# Substitutions in a nanobody against NapD

The target is the chaperone NapD from Haemophilus influenzae: MNNTNLILENARDWHVVGLIVQGNPKKLSAIQTALLAIEHTEIPTLDEKLGKFVVVMQSNDQHLLLEKMESVKDIDGVINVSLVYHEQDEQNK

The starting binder is a nanobody: QLQLVESGGGLVQAGGSMRLSCAASRNIELSTMGWHRQAPGKQRELVAKIFIKYTNYADSVKGRFTISRDNTKNTVYLQMNSLKVEDTAVYYCAAFELFTEERYWGQGTQVTVSS

Computed backbone of the complex, before any changes:
């Protein structure tokens, strides 16, 4: 098995997306918990006054990543989800 | 409004190094920061960008250029090593504010690499 090729291929195909999630200010803790339950998802920043989260999701499977992003819209209390960062195959700006 | 001011450009010999700085007029922690360049007669192209801790580079500069930022100084850097004549361009700092989704540009700094 060629581990070097697997490592390089995963690094090159790894997708990172950044989302802005806006939610009901009264449900922020529940939204945060639901977001962090999604695999490979982190929340670098939350602005409680604006009710907005910066959310980072990662995957080596673009279709799975899209499904994870769509699932955020179904979290109780989420008002809006905006894609603000996407890295793929160094060709994406 | 966010103002971006580039500095550090100039003339350098091929194989040399140069560091560009971009001073922002306010906090950039919630911004994706980047460097773009435009050579004469060519379209502006992305060189490097940094989102939180994630960095991305154009293939033509990978291994030679490094983007970094210091949020305490509201400053973004581009360290350019092993410079080539084809790196000659005007380099622009760019910011994309995450919560407002607004994009800002600096006025640019000239980098000229002589053979």
């Amino acid at each position: 098995m060629n581990n070097t090729n697997l490592i390089l291929e995963n690094a090159r195909d790894w997708h990172v997306v950044g989302l802005i999630v806006q939610g009901n200010p009264k449900k922020l803790s529940a939204i945060q918990t639901a977001l962090l339950a999604i695999e490979h998802t982190e929340i670098p920043t939350l602005d409680e006054k604006l009710g907005k989260f910066v959310v980072v999701m990662q995957s080596n499977d673009q279709h799975l990543l899209l499904e994870k992003m769509e699932s955020v819209k179904d979290i109780d209390g989420v008002i809006n989800v905006s894609l603000v960062y996407h890295e793929q195959d160094e060709q994406n700006k | 409004q966010l103002q971006l001011v580039e500095s550090g450009g100039g003339l350098v010999q091929a194989g040399g190094s140069m560091r560009l700085s971009c001073a922002a007029s306010r906090n950039i922690e919630l911004s994706t920061m980047g460097w773009h360049r435009q050579a004469p007669g060519k379209q502006r192209e992305l060189v490097a960008k940094i989102f939180i801790k994630y960095t991305n580079y154009a293939d033509s500069v990978k291994g030679r250029f490094t983007i970094s930022r210091d949020n305490t100084k509201n400053t973004v850097y581009l360290q350019m090593n092993s410079l080539k004549v084809e790196d000659t361009a005007v380099y622009y700092c760019a910011a994309f504010e995450l919560f407002t989704e607004e994009r800002y540009w600096g006025q640019g700094t000239q980098v000229t690499v002589s053979s």

The site is mostly β-strand, with hydrophobic target residues I20, V54, V56 and V84 alongside charged E42, K52 and E87. The binder meets it mainly through CDR2 and CDR3. Numbering is sequential along each chain, not by an antibody scheme.

All structures and outcomes here are computed predictions, not measurements. Each variant is compared with the best design so far, called the reference.

## K to R at position 53 and N to D at position 56

Q: If these CDR2 substitutions were the only differences, would binding remain the same?

A: No, it is predicted to increase, and both are kept. Binder R53 forms a salt bridge with target E42, which lysine only grazes. Binder D56 still meets target E87 and adds a hydrogen bond to the target's Q88 backbone. Neither can be credited alone.

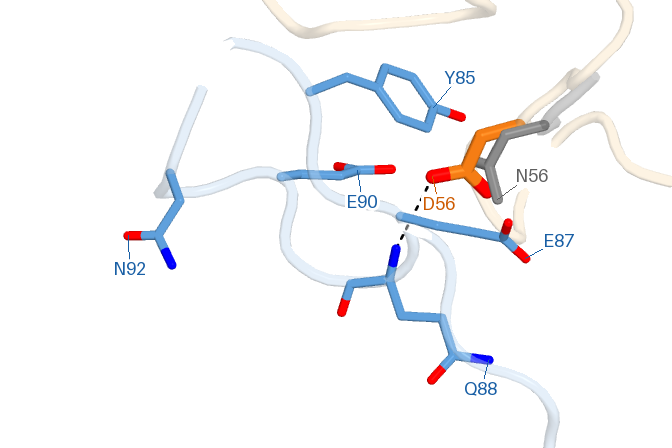
N to D at position 56, old side chain gray and new orange, with target residues including E87 and Q88 in blue. Only one of the repeated predictions is pictured each time, with dashes for its possible hydrogen bonds; the text goes by what most predictions agree on, which may be fewer bonds.

## L to D at position 30

Q: Should aspartate at this CDR1 position be avoided?

A: No, it boosts predicted binding and is kept. Leucine rests against target T45, whereas aspartate hardly reaches it. Contacts elsewhere are both gained and lost, leaving the improvement unexplained.

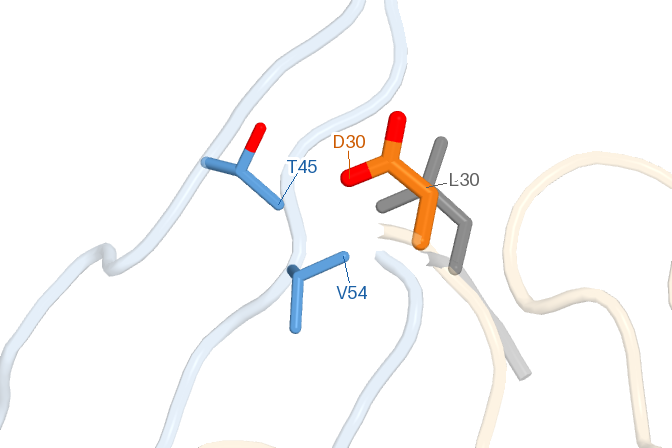
L to D at position 30, with target T45 and V54.

## D to N at position 30

Q: Is binding impaired by asparagine here?

A: No, it is preserved in the model, and the reference stands. Both side chains only brush target T45, so the charge seems unimportant.

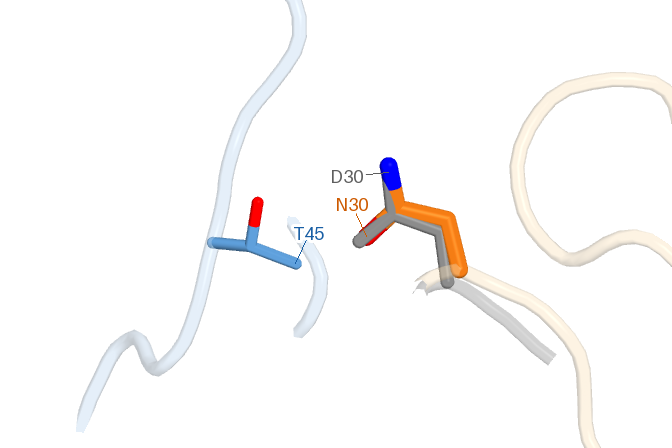
D to N at position 30, with target T45.

## L to F at position 98

Q: With phenylalanine at this CDR3 position, is binding tightened or loosened?

A: Tightened, by the prediction, and F98 is kept. Both residues contact target I20 and V54, but the ring trades target V84 for T45 and may fill this patch better. Binder D30 also gains a hydrogen bond to target T45, and binder E101 a salt bridge to target K52.

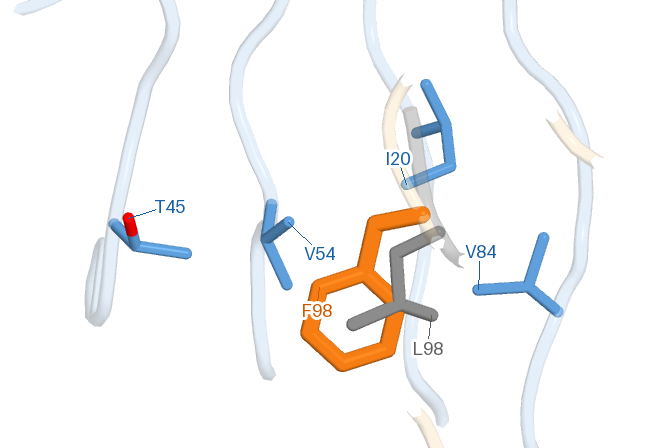
L to F at position 98, with target I20, T45, V54 and V84.

## I to Y at position 52

Q: If this CDR2 tyrosine were the only change, would binding stay the same?

A: Yes, it is expected to stay about level, so isoleucine remains. Tyrosine retains contact with target P44, reaches V54 and hydrogen-bonds to T45. Binder F98 loses target T45, however, which may offset the gains.

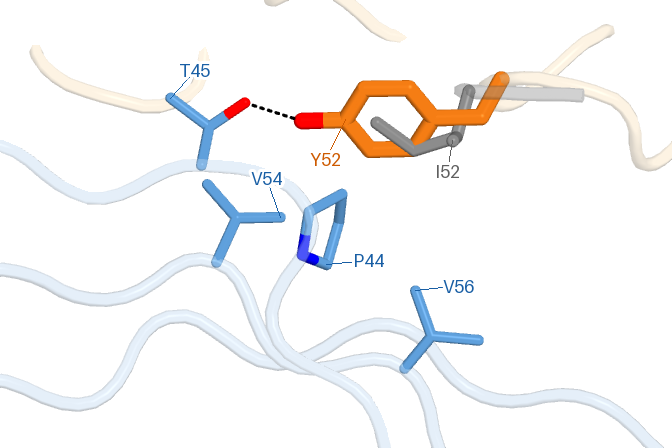
I to Y at position 52, with target P44, T45 and V54.

## E to D at position 29

Q: Should shortening this CDR1 acid be avoided?

A: Not necessarily; it is predicted to be neutral, and the reference stands. Neither side chain makes lasting contact with the target.

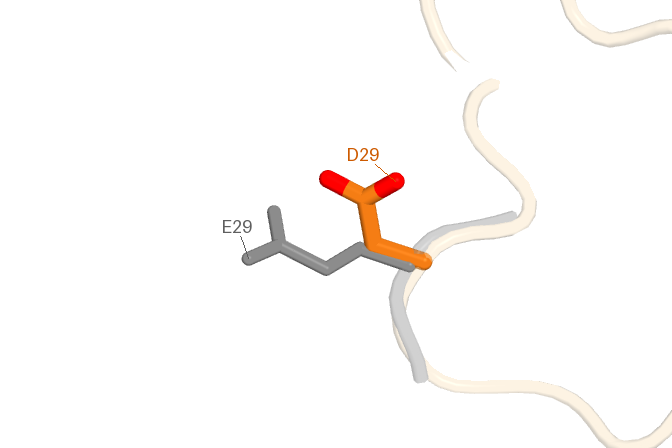
E to D at position 29, with no target residue close enough to draw.

## F to L at position 99

Q: Is binding impaired by leucine at this CDR3 position?

A: Yes, severely in the model, so F99 stays. Phenylalanine lies against target T45, L46, D47, K52 and V54. Leucine keeps the backbone hydrogen bond to target K52 but packs against only D47 and K52, suggesting it is too small for this surface.

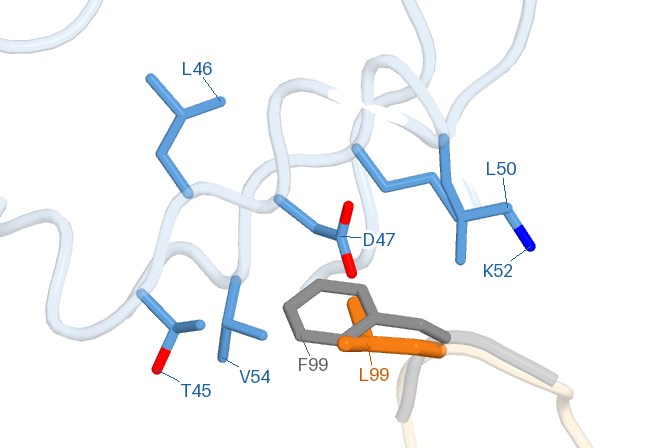
F to L at position 99, with target T45, L46, D47, K52 and V54.

## S to A at position 31

Q: Does alanine at this CDR1 position tighten or loosen binding?

A: Seemingly neither, as computed, and serine stays. Neither residue steadily engages the target, so the hydroxyl probably contributes little.

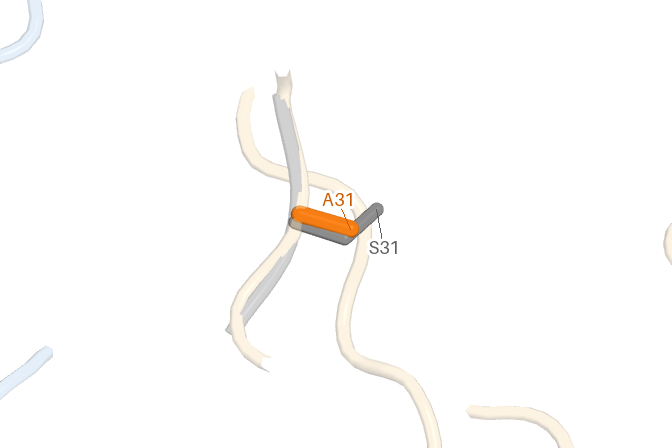
S to A at position 31, with no target residue within drawing range.

## D to N at position 30, alongside F98

Q: If asparagine were the only difference from the present reference, would binding remain the same?

A: Yes, predicted binding is about equal, and D30 stays. Aspartate now hydrogen-bonds to target T45, but so does asparagine, whose amide needs no charge to pair with a hydroxyl.

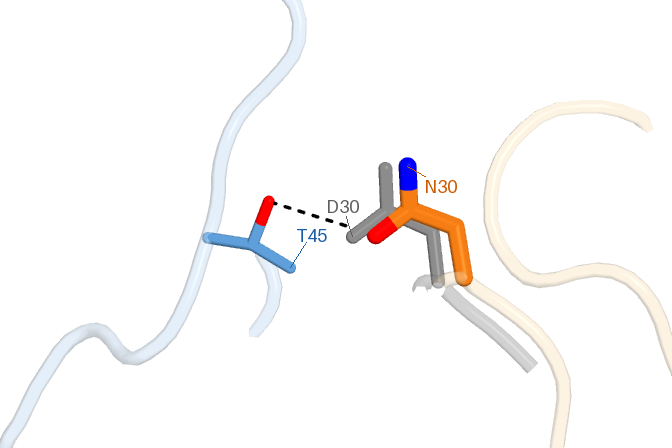
D to N at position 30, beside target T45.

## F to M at position 98

Q: Should methionine here be avoided?

A: Yes, predicted binding drops sharply, and F98 stays. Methionine holds target I20 and V54 but exchanges T45 for V84. The links from binder D30 to target T45 and binder E101 to target K52 disappear. A flexible chain may not support the interface as a rigid ring does.

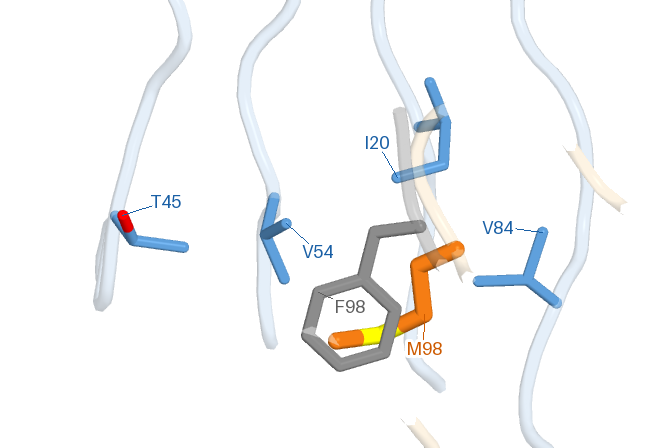
F to M at position 98, with target I20, T45, V54 and V84.

## D to H at position 56

Q: Is binding impaired by histidine here?

A: No, it is slightly enhanced in the model, and H56 is kept. In the reference, aspartate only skims target Y85, E87 and Q88. Histidine packs against and hydrogen-bonds to target E87, which also gains a salt bridge from binder K49. Removing a negative charge near this glutamate plausibly helps.

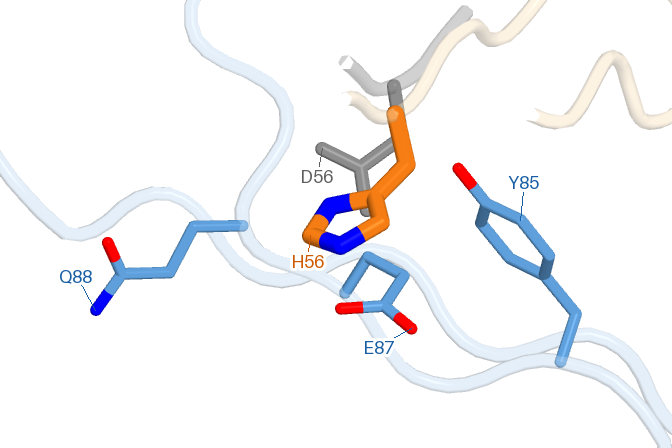
D to H at position 56, with target Y85, E87 and Q88.

## F to W at position 96

Q: With tryptophan at this CDR3 position, is binding tightened or loosened?

A: Greatly loosened, by the prediction, so F96 stays. Both residues touch target V84, but the salt bridges from binder K49 to target E87 and binder E101 to target K52 are lost. The extra bulk may disturb how the binder sits.

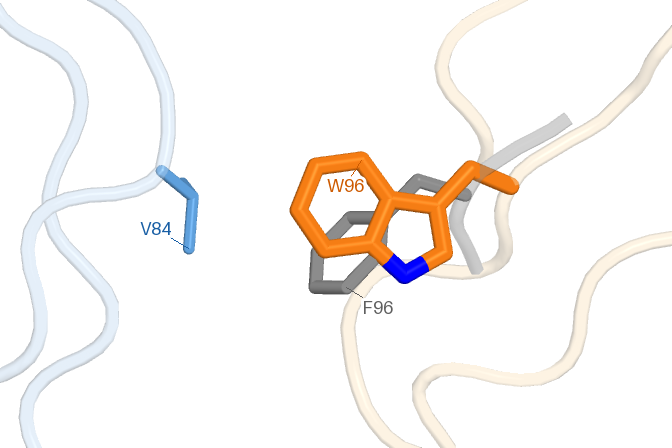
F to W at position 96, with target V84.

## F to Y at position 99

Q: If this added hydroxyl were the only difference, would binding remain the same?

A: No, it is predicted to fall steeply, and F99 stays. Tyrosine gains target L50 but leaves T45 and L46. The binder shifts, losing its D30 hydrogen bond and K49 salt bridge. The site seems to accommodate a polar ring tip poorly.

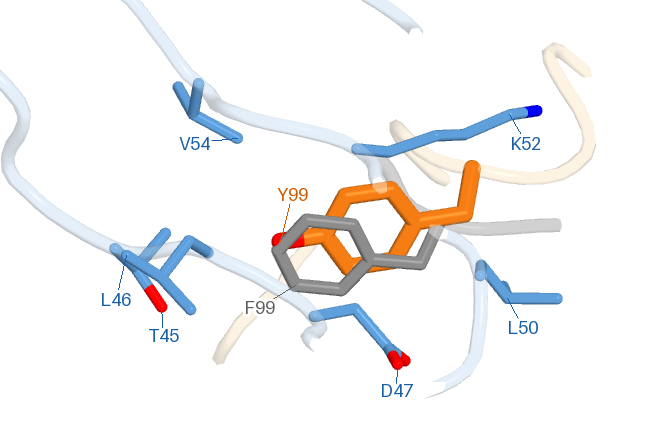
F to Y at position 99, with target T45, L46, L50 and K52.

## R to L at position 53 and E to Y at position 101

Q: Should this pair be avoided?

A: Yes, predicted binding drops heavily, and neither is kept. In the reference, binder R53 and E101 form salt bridges with target E42 and K52, respectively. Removing those charges is a plausible cause, but the variant cannot be placed reliably, so its contacts are unknown and neither substitution can be blamed alone.

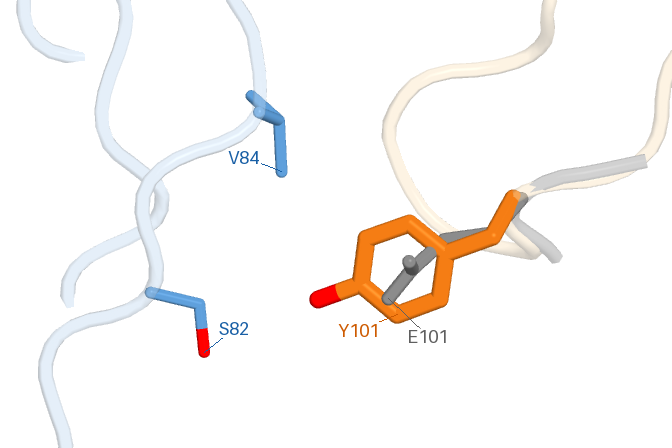
E to Y at position 101, with the old binder overlaid on the new pose and target S82 and V84 drawn.

## H to E at position 56

Q: Is binding impaired by glutamate here?

A: Yes, modelled binding is impaired, and H56 stays. Glutamate loses histidine's hydrogen bond to target E87 and scarcely meets the target, while binder K49 loses its salt bridge. Repulsion between the acids is a likely reason.

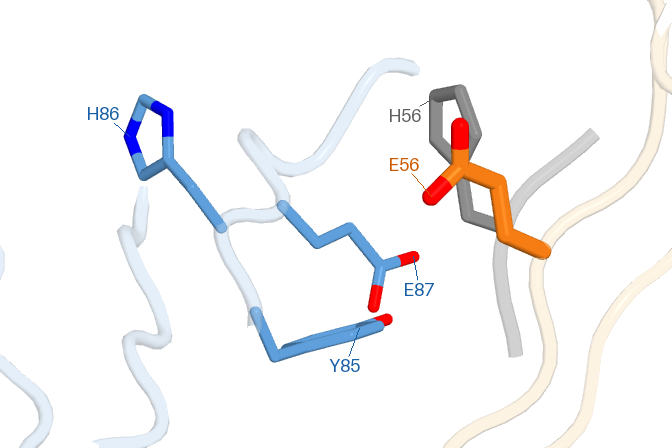
H to E at position 56, with target Y85, H86 and E87.

## H to N at position 56 and F to L at position 99

Q: With both substitutions, is binding tightened or loosened?

A: Much loosened, as computed, and the reference stands. Asparagine touches target E87 without histidine's hydrogen bond, and leucine retains only target K52 among phenylalanine's partners. Leucine alone is already very costly in the model, so asparagine's share is unclear.

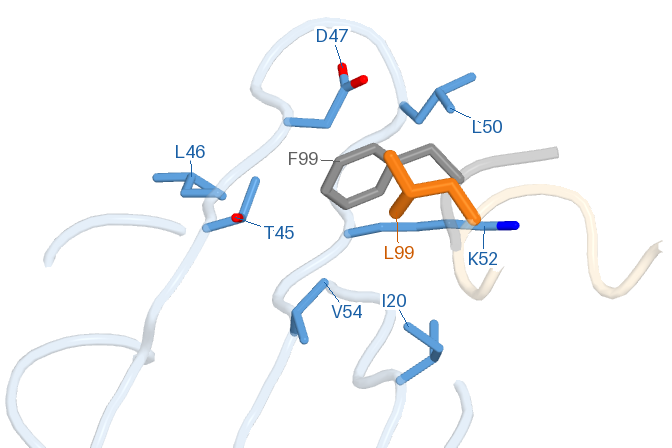
F to L at position 99, with target T45, L46, D47, K52 and V54.

## F to L at position 98

Q: If restoring this leucine were the only change, would binding stay the same?

A: No, it is expected to decrease greatly, so F98 stays. Like methionine, leucine contacts target V84 in place of T45, and binder E101 loses its salt bridge; here binder K49 does too. The ring again appears to support contacts beyond its own.

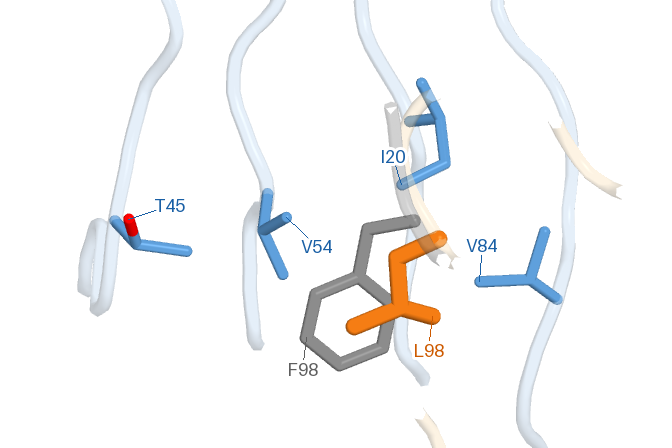
F to L at position 98, with target I20, T45, V54 and V84.

## T to I at position 55

Q: Should isoleucine at this CDR2 position be avoided?

A: No, it boosts predicted binding and is kept. Threonine lightly brushes target Y85 and Q91, and isoleucine only Y85. These contacts do not explain the gain.

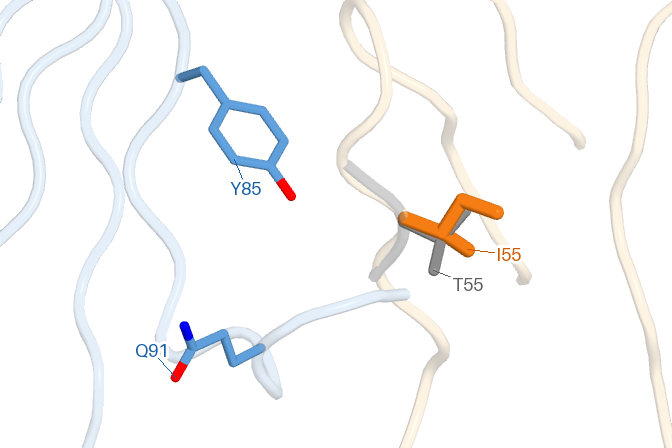
T to I at position 55, with target Y85 and Q91.

## What NapD wants from a binder

The best design carries D30, R53, I55, H56 and F98, and is predicted to bind far better than the start: QLQLVESGGGLVQAGGSMRLSCAASRNIEDSTMGWHRQAPGKQRELVAKIFIRYIHYADSVKGRFTISRDNTKNTVYLQMNSLKVEDTAVYYCAAFEFFTEERYWGQGTQVTVSS

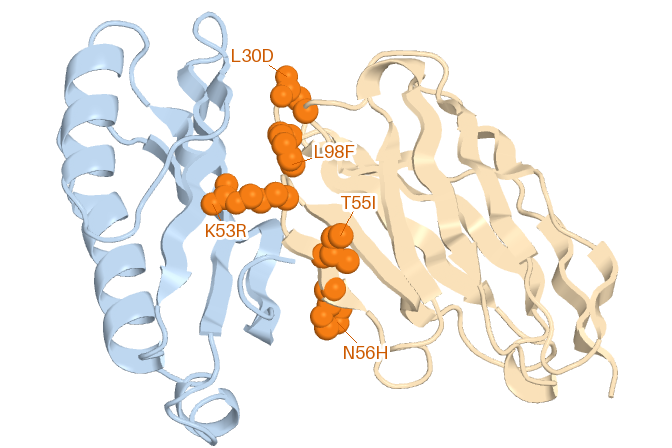
The final complex, target pale blue and binder pale orange, with side chains that differ from the start as orange spheres.

The predictions favor phenylalanines in CDR3: binder F96 on target V84, F98 on target I20, T45 and V54, and F99 across target T45 to D47, K52 and V54. Every replacement tried for these rings, even an aromatic one, fares much worse. Binder F51 and Y54 cover target V56 and Y85, though neither is varied.

Around this core, the predictions favor complementary polar partners: binder R53 for target E42, binder K49 and H56 for target E87, and binder E101 for target K52. Of these, only position 56 is varied alone. They also favor aspartate or asparagine at binder position 30 and isoleucine at 55, while the substitutions tried at 29, 31 and 52 make little difference.

They argue against an acid in place of binder H56, against removing the charges at 53 and 101 together, and against changing the size or polarity of the CDR3 phenylalanines.